Substitutions in a nanobody against a bacterial DUF3846 protein

Our target is a bacterial DUF3846 domain-containing protein, with this sequence: MENENMIRVLKIEPGKMPYVKEIQNDLEGIQAEVEGLFECVYLENNCIAVVNEEGKINGMELNRRIGNDIIAGPFFICGDSEDGEFVSLTDKQAGMFTKDFNEIPVFTGKEPEAQPRMSFIGFKL

Our starting nanobody, numbered sequentially along its chain rather than by an antibody scheme, is: QVQLVESGGGLVQAGGSLRLSCAASGITRPIFYMAWYRQDPGKQRALVARIYNRRLIQYDDSVKGRFTISRDNAKNTVHLQMNSLKPEDTAVYYCNALLRGSNDEYWGQGTQVTVSS

Nothing here has been measured, and every structure and every change in binding is a model's prediction.

We begin in CDR3. With p.Gly101Lys and p.Asn103Leu in place, predicted binding falls sharply. In the starting design, our template, Gly101 grazes the target's Tyr42, while Asn103 rests against the target's Val41 and Tyr42 and hydrogen bonds to the Tyr42 backbone. Leucine's side chain cannot make that bond, but the mutant cannot be placed reliably on the target, so we cannot apportion the blame.

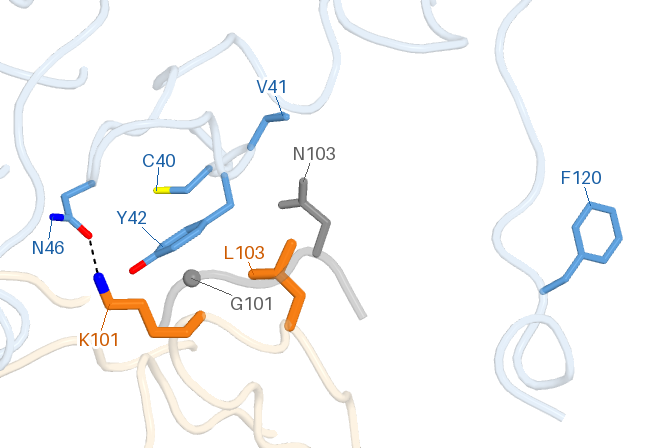
The sites of p.Gly101Lys and p.Asn103Leu, with old side chains in gray, new ones in orange, and target residues including Val41 and Tyr42 in blue. Throughout, dashed lines are the polar contacts of just the one model drawn; the description keeps to bonds found in a majority of the models.

As long as p.Pro30Gly and p.Leu98Asp are included, the binder is expected to underperform the template. Position 30, in CDR1, makes no lasting contact either way. Leu98, in CDR3, lies against the target's Tyr42, and aspartate gives that up. A short, charged side chain may suit this acidic target poorly, though glycine could also loosen CDR1.

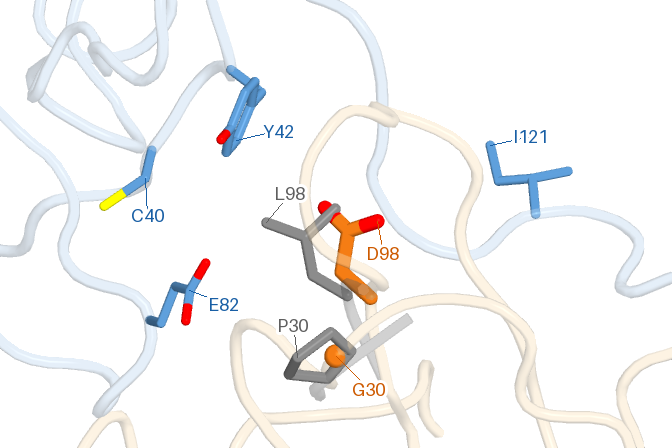
The sites of p.Pro30Gly and p.Leu98Asp, with target Cys40, Tyr42, Glu82 and Ile121.

What about p.Gly101Ser with p.Ser102Gly? Predicted affinity stays about level with the template. Both CDR3 positions only brush the target's Tyr42, before and after, so exchanging these small residues probably disturbs little. The binder's framework Tyr37 gains contact with the target's Glu53, but we keep the template.

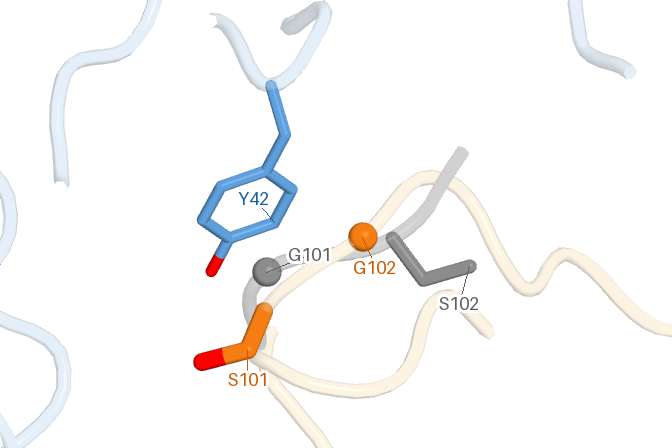
The sites of p.Gly101Ser and p.Ser102Gly beside target Tyr42.

The predicted outcome of p.Leu98Gln and p.Glu105Lys is an improvement in binding. Glutamine touches the target's Cys40 and Tyr42 only lightly. Further along CDR3, Glu105 merely grazes the target's Lys124, whereas lysine forms a salt bridge with the target's Glu39. The binder's Gly101 gains a backbone hydrogen bond to target Tyr42, and its Phe32 leaves target Ile48. The new charge pair may help, but neither substitution is tested alone. Both enter the template.

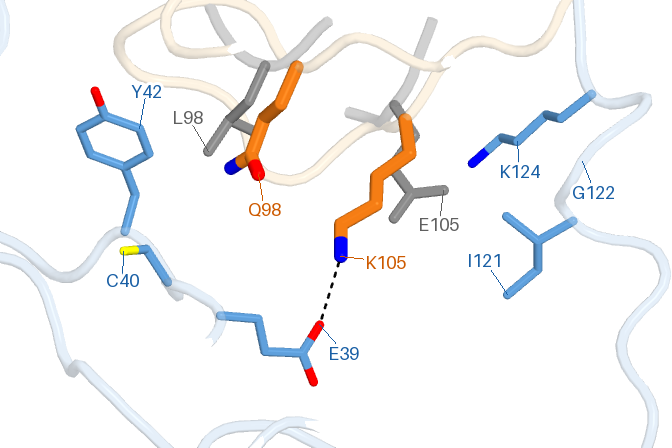
The sites of p.Leu98Gln and p.Glu105Lys, with target Glu39, Cys40, Tyr42 and Lys124.

Now consider p.Arg100Tyr and p.Asn103Val. Relative to the template, predicted affinity is greatly lowered. Arg100, in CDR3, forms a salt bridge with the target's Asp80, bonds to its Ser81 backbone and leans on its Glu82. Tyrosine reaches the target's Ile48 and hydrogen bonds to Asp80, but has no charge. Valine loses the hold on the target's Val41 and Tyr42, and the binder shifts, perhaps because both polar anchors are altered at once.

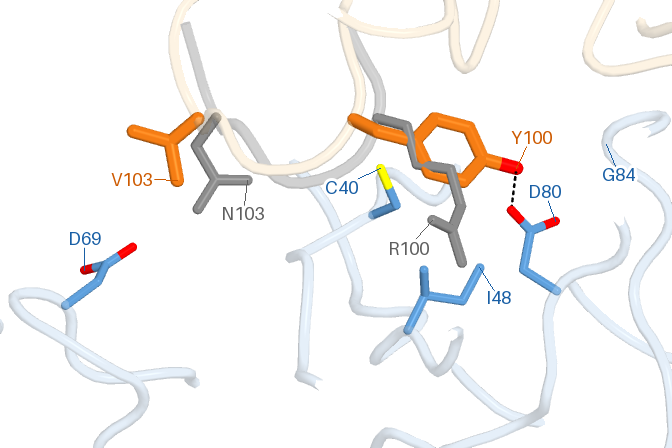
The sites of p.Arg100Tyr and p.Asn103Val, with the old binder laid onto the new pose and target Ile48, Asp69 and Asp80.

The mutant with p.Tyr52Trp and p.Asn103Val should bind far less avidly than the template. In CDR2, tryptophan sits against the target's Phe38 and Cys40, just as tyrosine does. Val103, however, has no stable contact, and the binder's Gly101 loses its bond to target Tyr42. That points toward the missing asparagine, without clearing the larger ring.

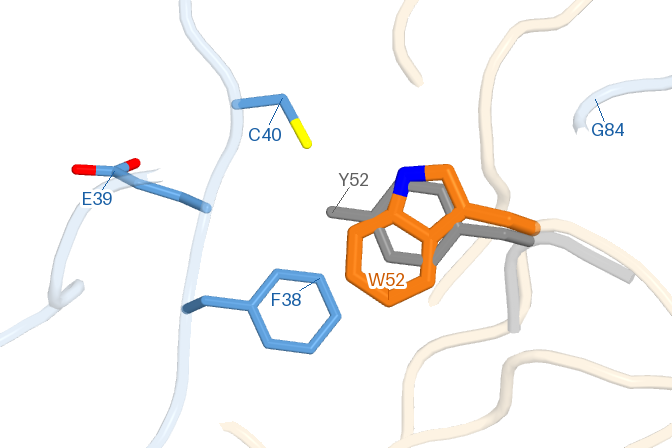
The site of p.Tyr52Trp, with target Phe38, Glu39 and Cys40.

With p.Gln58Leu and p.Arg100Val in place, predicted binding drops steeply. The template's Gln58, in CDR2, hydrogen bonds to the target's Gln31 and Phe38 backbone. Leucine offers only nonpolar contact with the target's Leu27 and Phe38. Val100 settles against the target's Tyr42, abandoning the Asp80 salt bridge. Greasy contact apparently cannot replace these polar interactions.

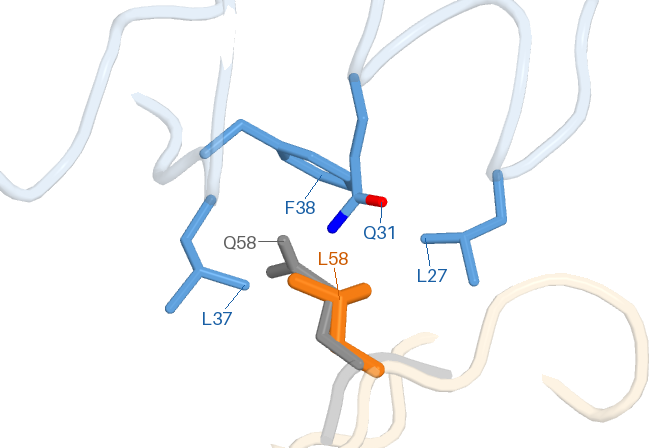
The site of p.Gln58Leu, with target Leu27, Gln31, Leu37 and Phe38.

A binder that includes p.Phe32Ile and p.Arg100Pro is expected to fall far short of the template. Phe32, in CDR1, nestles among the target's Cys40, Tyr42 and Phe86, while isoleucine finds no lasting partner. Proline just skims the target's Tyr42, the salt bridge is gone, and the binder moves. Losing the ring, losing the charge and constraining CDR3 could each contribute.

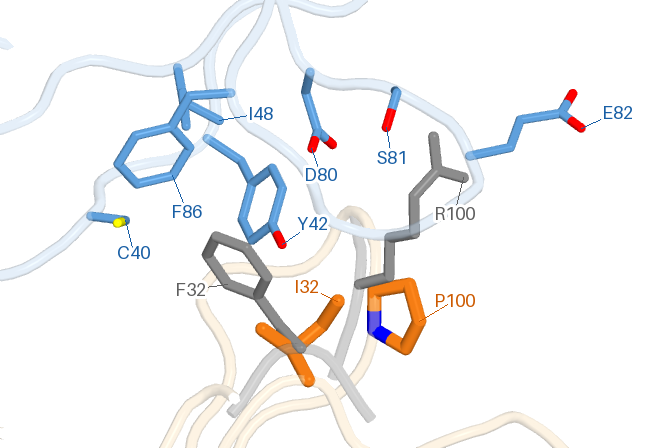
The sites of p.Phe32Ile and p.Arg100Pro, with target Cys40, Tyr42, Asp80 and Phe86.

Where do p.Arg100Tyr and p.Gly101Met leave us? Predicted affinity is diminished. Methionine keeps glycine's backbone bond to the target's Tyr42. Tyrosine lies along the target's Glu82 and Gly84 and bonds to its Asp83 backbone, but cannot pair charges with Asp80. The loss is milder than when tyrosine accompanies Val103, which again suggests that the binder's Asn103 matters.

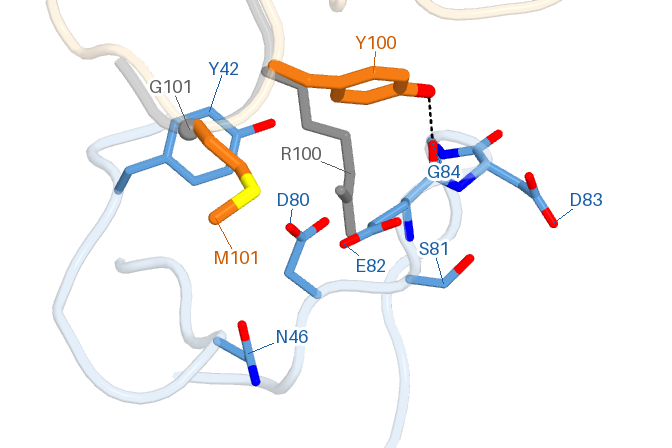
The sites of p.Arg100Tyr and p.Gly101Met, with target Tyr42, Asp80, Glu82, Asp83 and Gly84.

For p.Gln58Tyr and p.Lys105Gly, the computed outcome is a loss of binding. Tyrosine touches the target's Leu27 and Leu37 but lacks glutamine's bonds to its Gln31 and Phe38. Glycine surrenders the salt bridge to the target's Glu39, and the binder's Tyr37 loses a hydrogen bond to target Glu53. Both sites shed polar contacts, so either could be responsible.

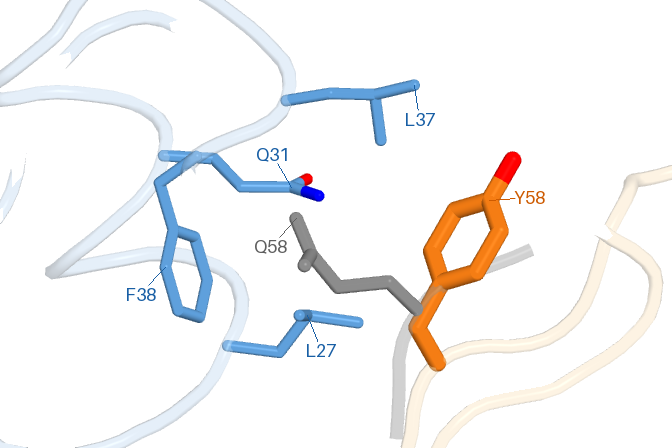
The site of p.Gln58Tyr, with target Leu27, Gln31, Leu37 and Phe38.

Consider p.Tyr52Leu and p.Leu56Val, both in CDR2. Modelled affinity is lower than the template's. Leu52 trades the target's Phe38 and Cys40 for its Phe86. The original Leu56 spans the target's Asp26, Leu27, Ile30 and Phe86, whereas valine meets just Phe38. Smaller side chains seem to fill this largely hydrophobic patch less well.

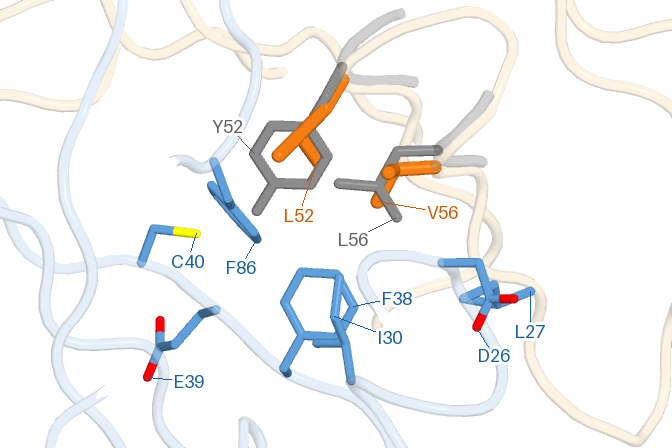
The sites of p.Tyr52Leu and p.Leu56Val, with target Leu27, Ile30, Phe38, Cys40 and Phe86.

The p.Tyr52Phe mutant should bind more avidly than the template. Only a hydroxyl is removed, and the ring still rests on the target's Phe38 and Cys40. Elsewhere, the binder's Phe32, Tyr37 and Gln44 gain contact with target Ile48, Glu53 and Ile57, respectively. A plain ring may sit more comfortably on this nonpolar surface. Here the credit belongs to a single substitution, and we carry it forward.

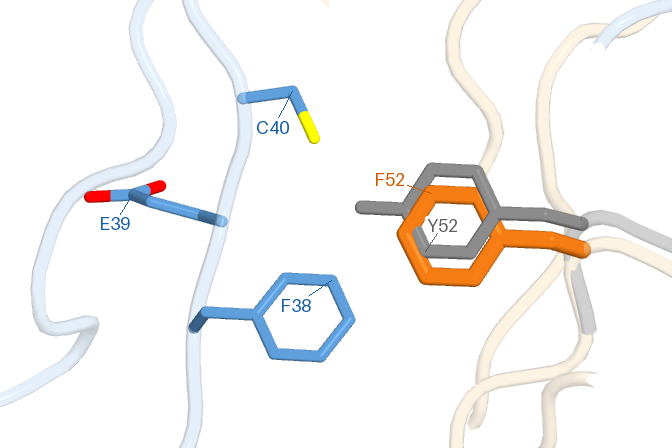
The site of p.Tyr52Phe, with target Phe38, Glu39 and Cys40.

With p.Leu56Ile in place, predicted binding falls. Leucine reaches the target's Leu27, Ile30, Phe38 and Phe86. Isoleucine keeps Phe86 and meets Asp26, but loses the rest, and the binder's Gln58 lets go of target Gln31. These side chains are isomers, so shape is the likely explanation: isoleucine, like valine, branches close to the backbone.

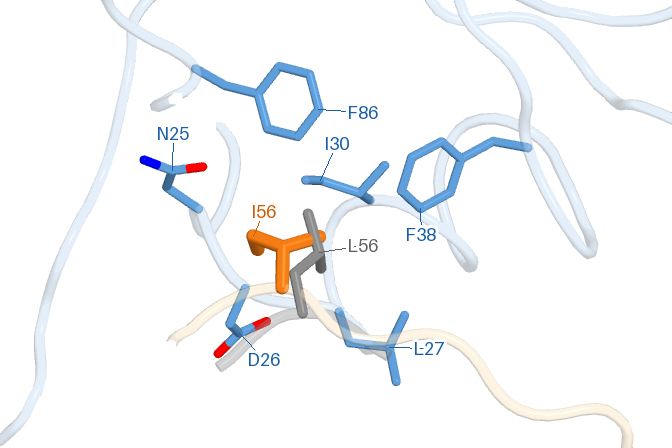
The site of p.Leu56Ile, with target Asp26, Leu27, Ile30, Phe38 and Phe86.

As long as p.Phe32His and p.Lys105Glu are included, the binder is predicted to outbind the template. Histidine gives up the target's Ile48 and Phe86, but stays against its Cys40 and Tyr42 and adds a hydrogen bond to Tyr42. The restored Glu105 exchanges the salt bridge with target Glu39 for contact with target Phe123, so that bridge appears dispensable. The binder's Gln98 now bonds to the target's Cys40 backbone, while its Gly101 releases Tyr42. The new hydrogen bonds may explain the gain, though we cannot separate the substitutions. This becomes our template.

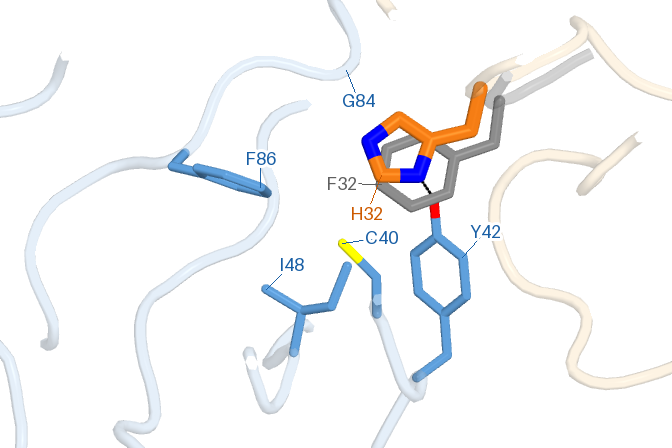
The site of p.Phe32His, with target Cys40, Tyr42, Ile48 and Phe86.

Where does affinity stand with p.Leu56Trp and p.Glu105Phe? It is predicted to be greatly diminished. Tryptophan spreads across the target's Asn25, Asp26, Ile30, Phe38 and Phe86, leaving Leu27. Phe105 loses the target's Phe123 and only grazes its Glu39. Meanwhile the binder's Tyr37 and Leu47 stop nestling against target Glu53. The added bulk may unseat the binder, even though tryptophan itself touches more.

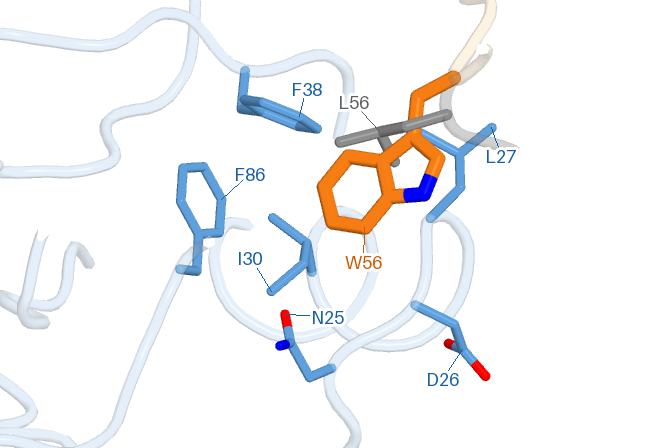
The site of p.Leu56Trp, with target Asn25, Asp26, Leu27, Ile30, Phe38 and Phe86.

The predicted outcome of p.Gln98Ile is a large loss of binding. Glutamine bonds to the target's Cys40 backbone and lies against its Tyr42, and isoleucine does neither. The binder's Gln58 also loses its bond to target Gln31. Since leucine can reach Tyr42 from here and aspartate cannot, both reach and a neutral amide probably matter.

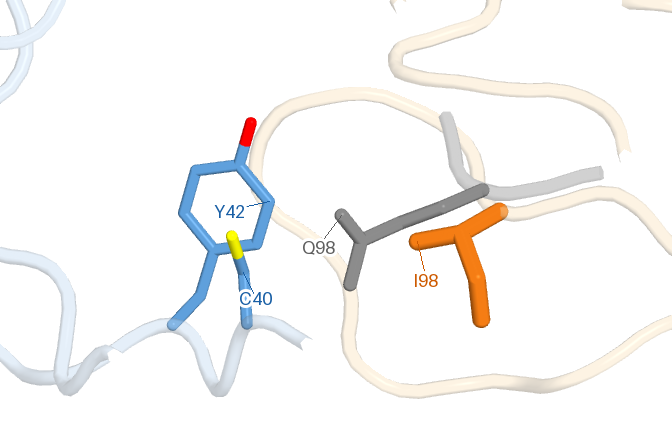
The site of p.Gln98Ile, with target Cys40 and Tyr42.

Consider p.Asn103Phe. Relative to the template, computed affinity is much lower. Phenylalanine still touches the target's Tyr42, but asparagine's backbone hydrogen bond and its contact with target Val41 disappear. The binder's Glu105 also ends up near the like charge of target Glu39. This substitution stands alone, and it supports what the leucine and valine mutants suggest: this position seems to need its small amide.

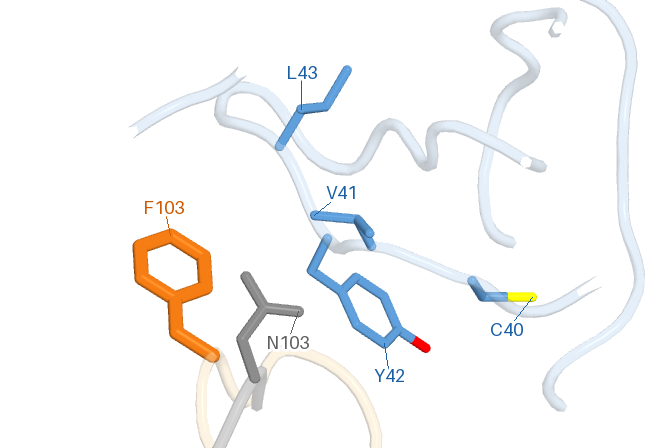
The site of p.Asn103Phe, with target Cys40, Val41, Tyr42 and Leu43.

Our best design therefore carries p.Phe32His, p.Tyr52Phe and p.Leu98Gln, with position 105 back at glutamate. It is predicted to bind far better than the start, with a confidently modelled interface, and its sequence is: QVQLVESGGGLVQAGGSLRLSCAASGITRPIHYMAWYRQDPGKQRALVARIFNRRLIQYDDSVKGRFTISRDNAKNTVHLQMNSLKPEDTAVYYCNAQLRGSNDEYWGQGTQVTVSS

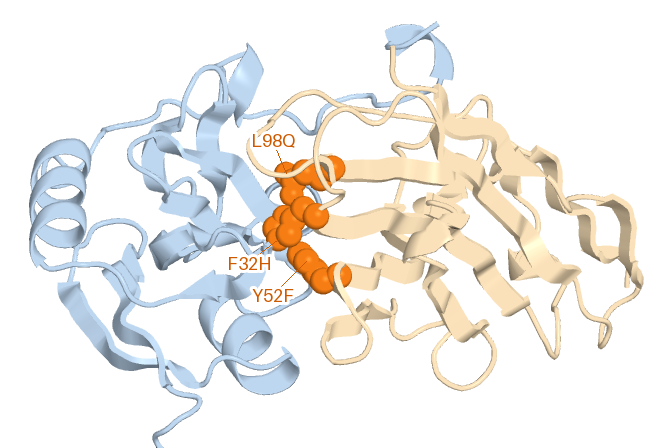
The final complex, with the target in pale blue, the binder in pale orange and side chains that differ from the start as orange spheres.

So what does this target want? The predictions favor a binder that follows the target's strand from Phe38 to Tyr42 and hydrogen bonds to its backbone. The binder's Gln58, Gln98 and Asn103 do this with neutral amides, as does Arg50, which also pairs with target Glu53 but is never varied here. At the target's acidic stretch, the predictions favor the binder's Arg100 against Asp80, although its replacements all come with another substitution. The binder's untested Arg55 similarly meets target Glu85.

Among the nonpolar contacts, they favor phenylalanine at binder position 52, over target Phe38 and Cys40, and leucine at 56, beside target Leu27 and Phe38. At binder position 32 they favor a ring, with histidine also able to bond to target Tyr42. The binder's 101 and 102 tolerate an exchange of small residues, and its 105 appears in improved designs with either charge.

What the predictions disfavor is replacing those amides or Arg100 with hydrophobic side chains, shortening or rebranching Leu56, and adding bulk merely to touch more of the target.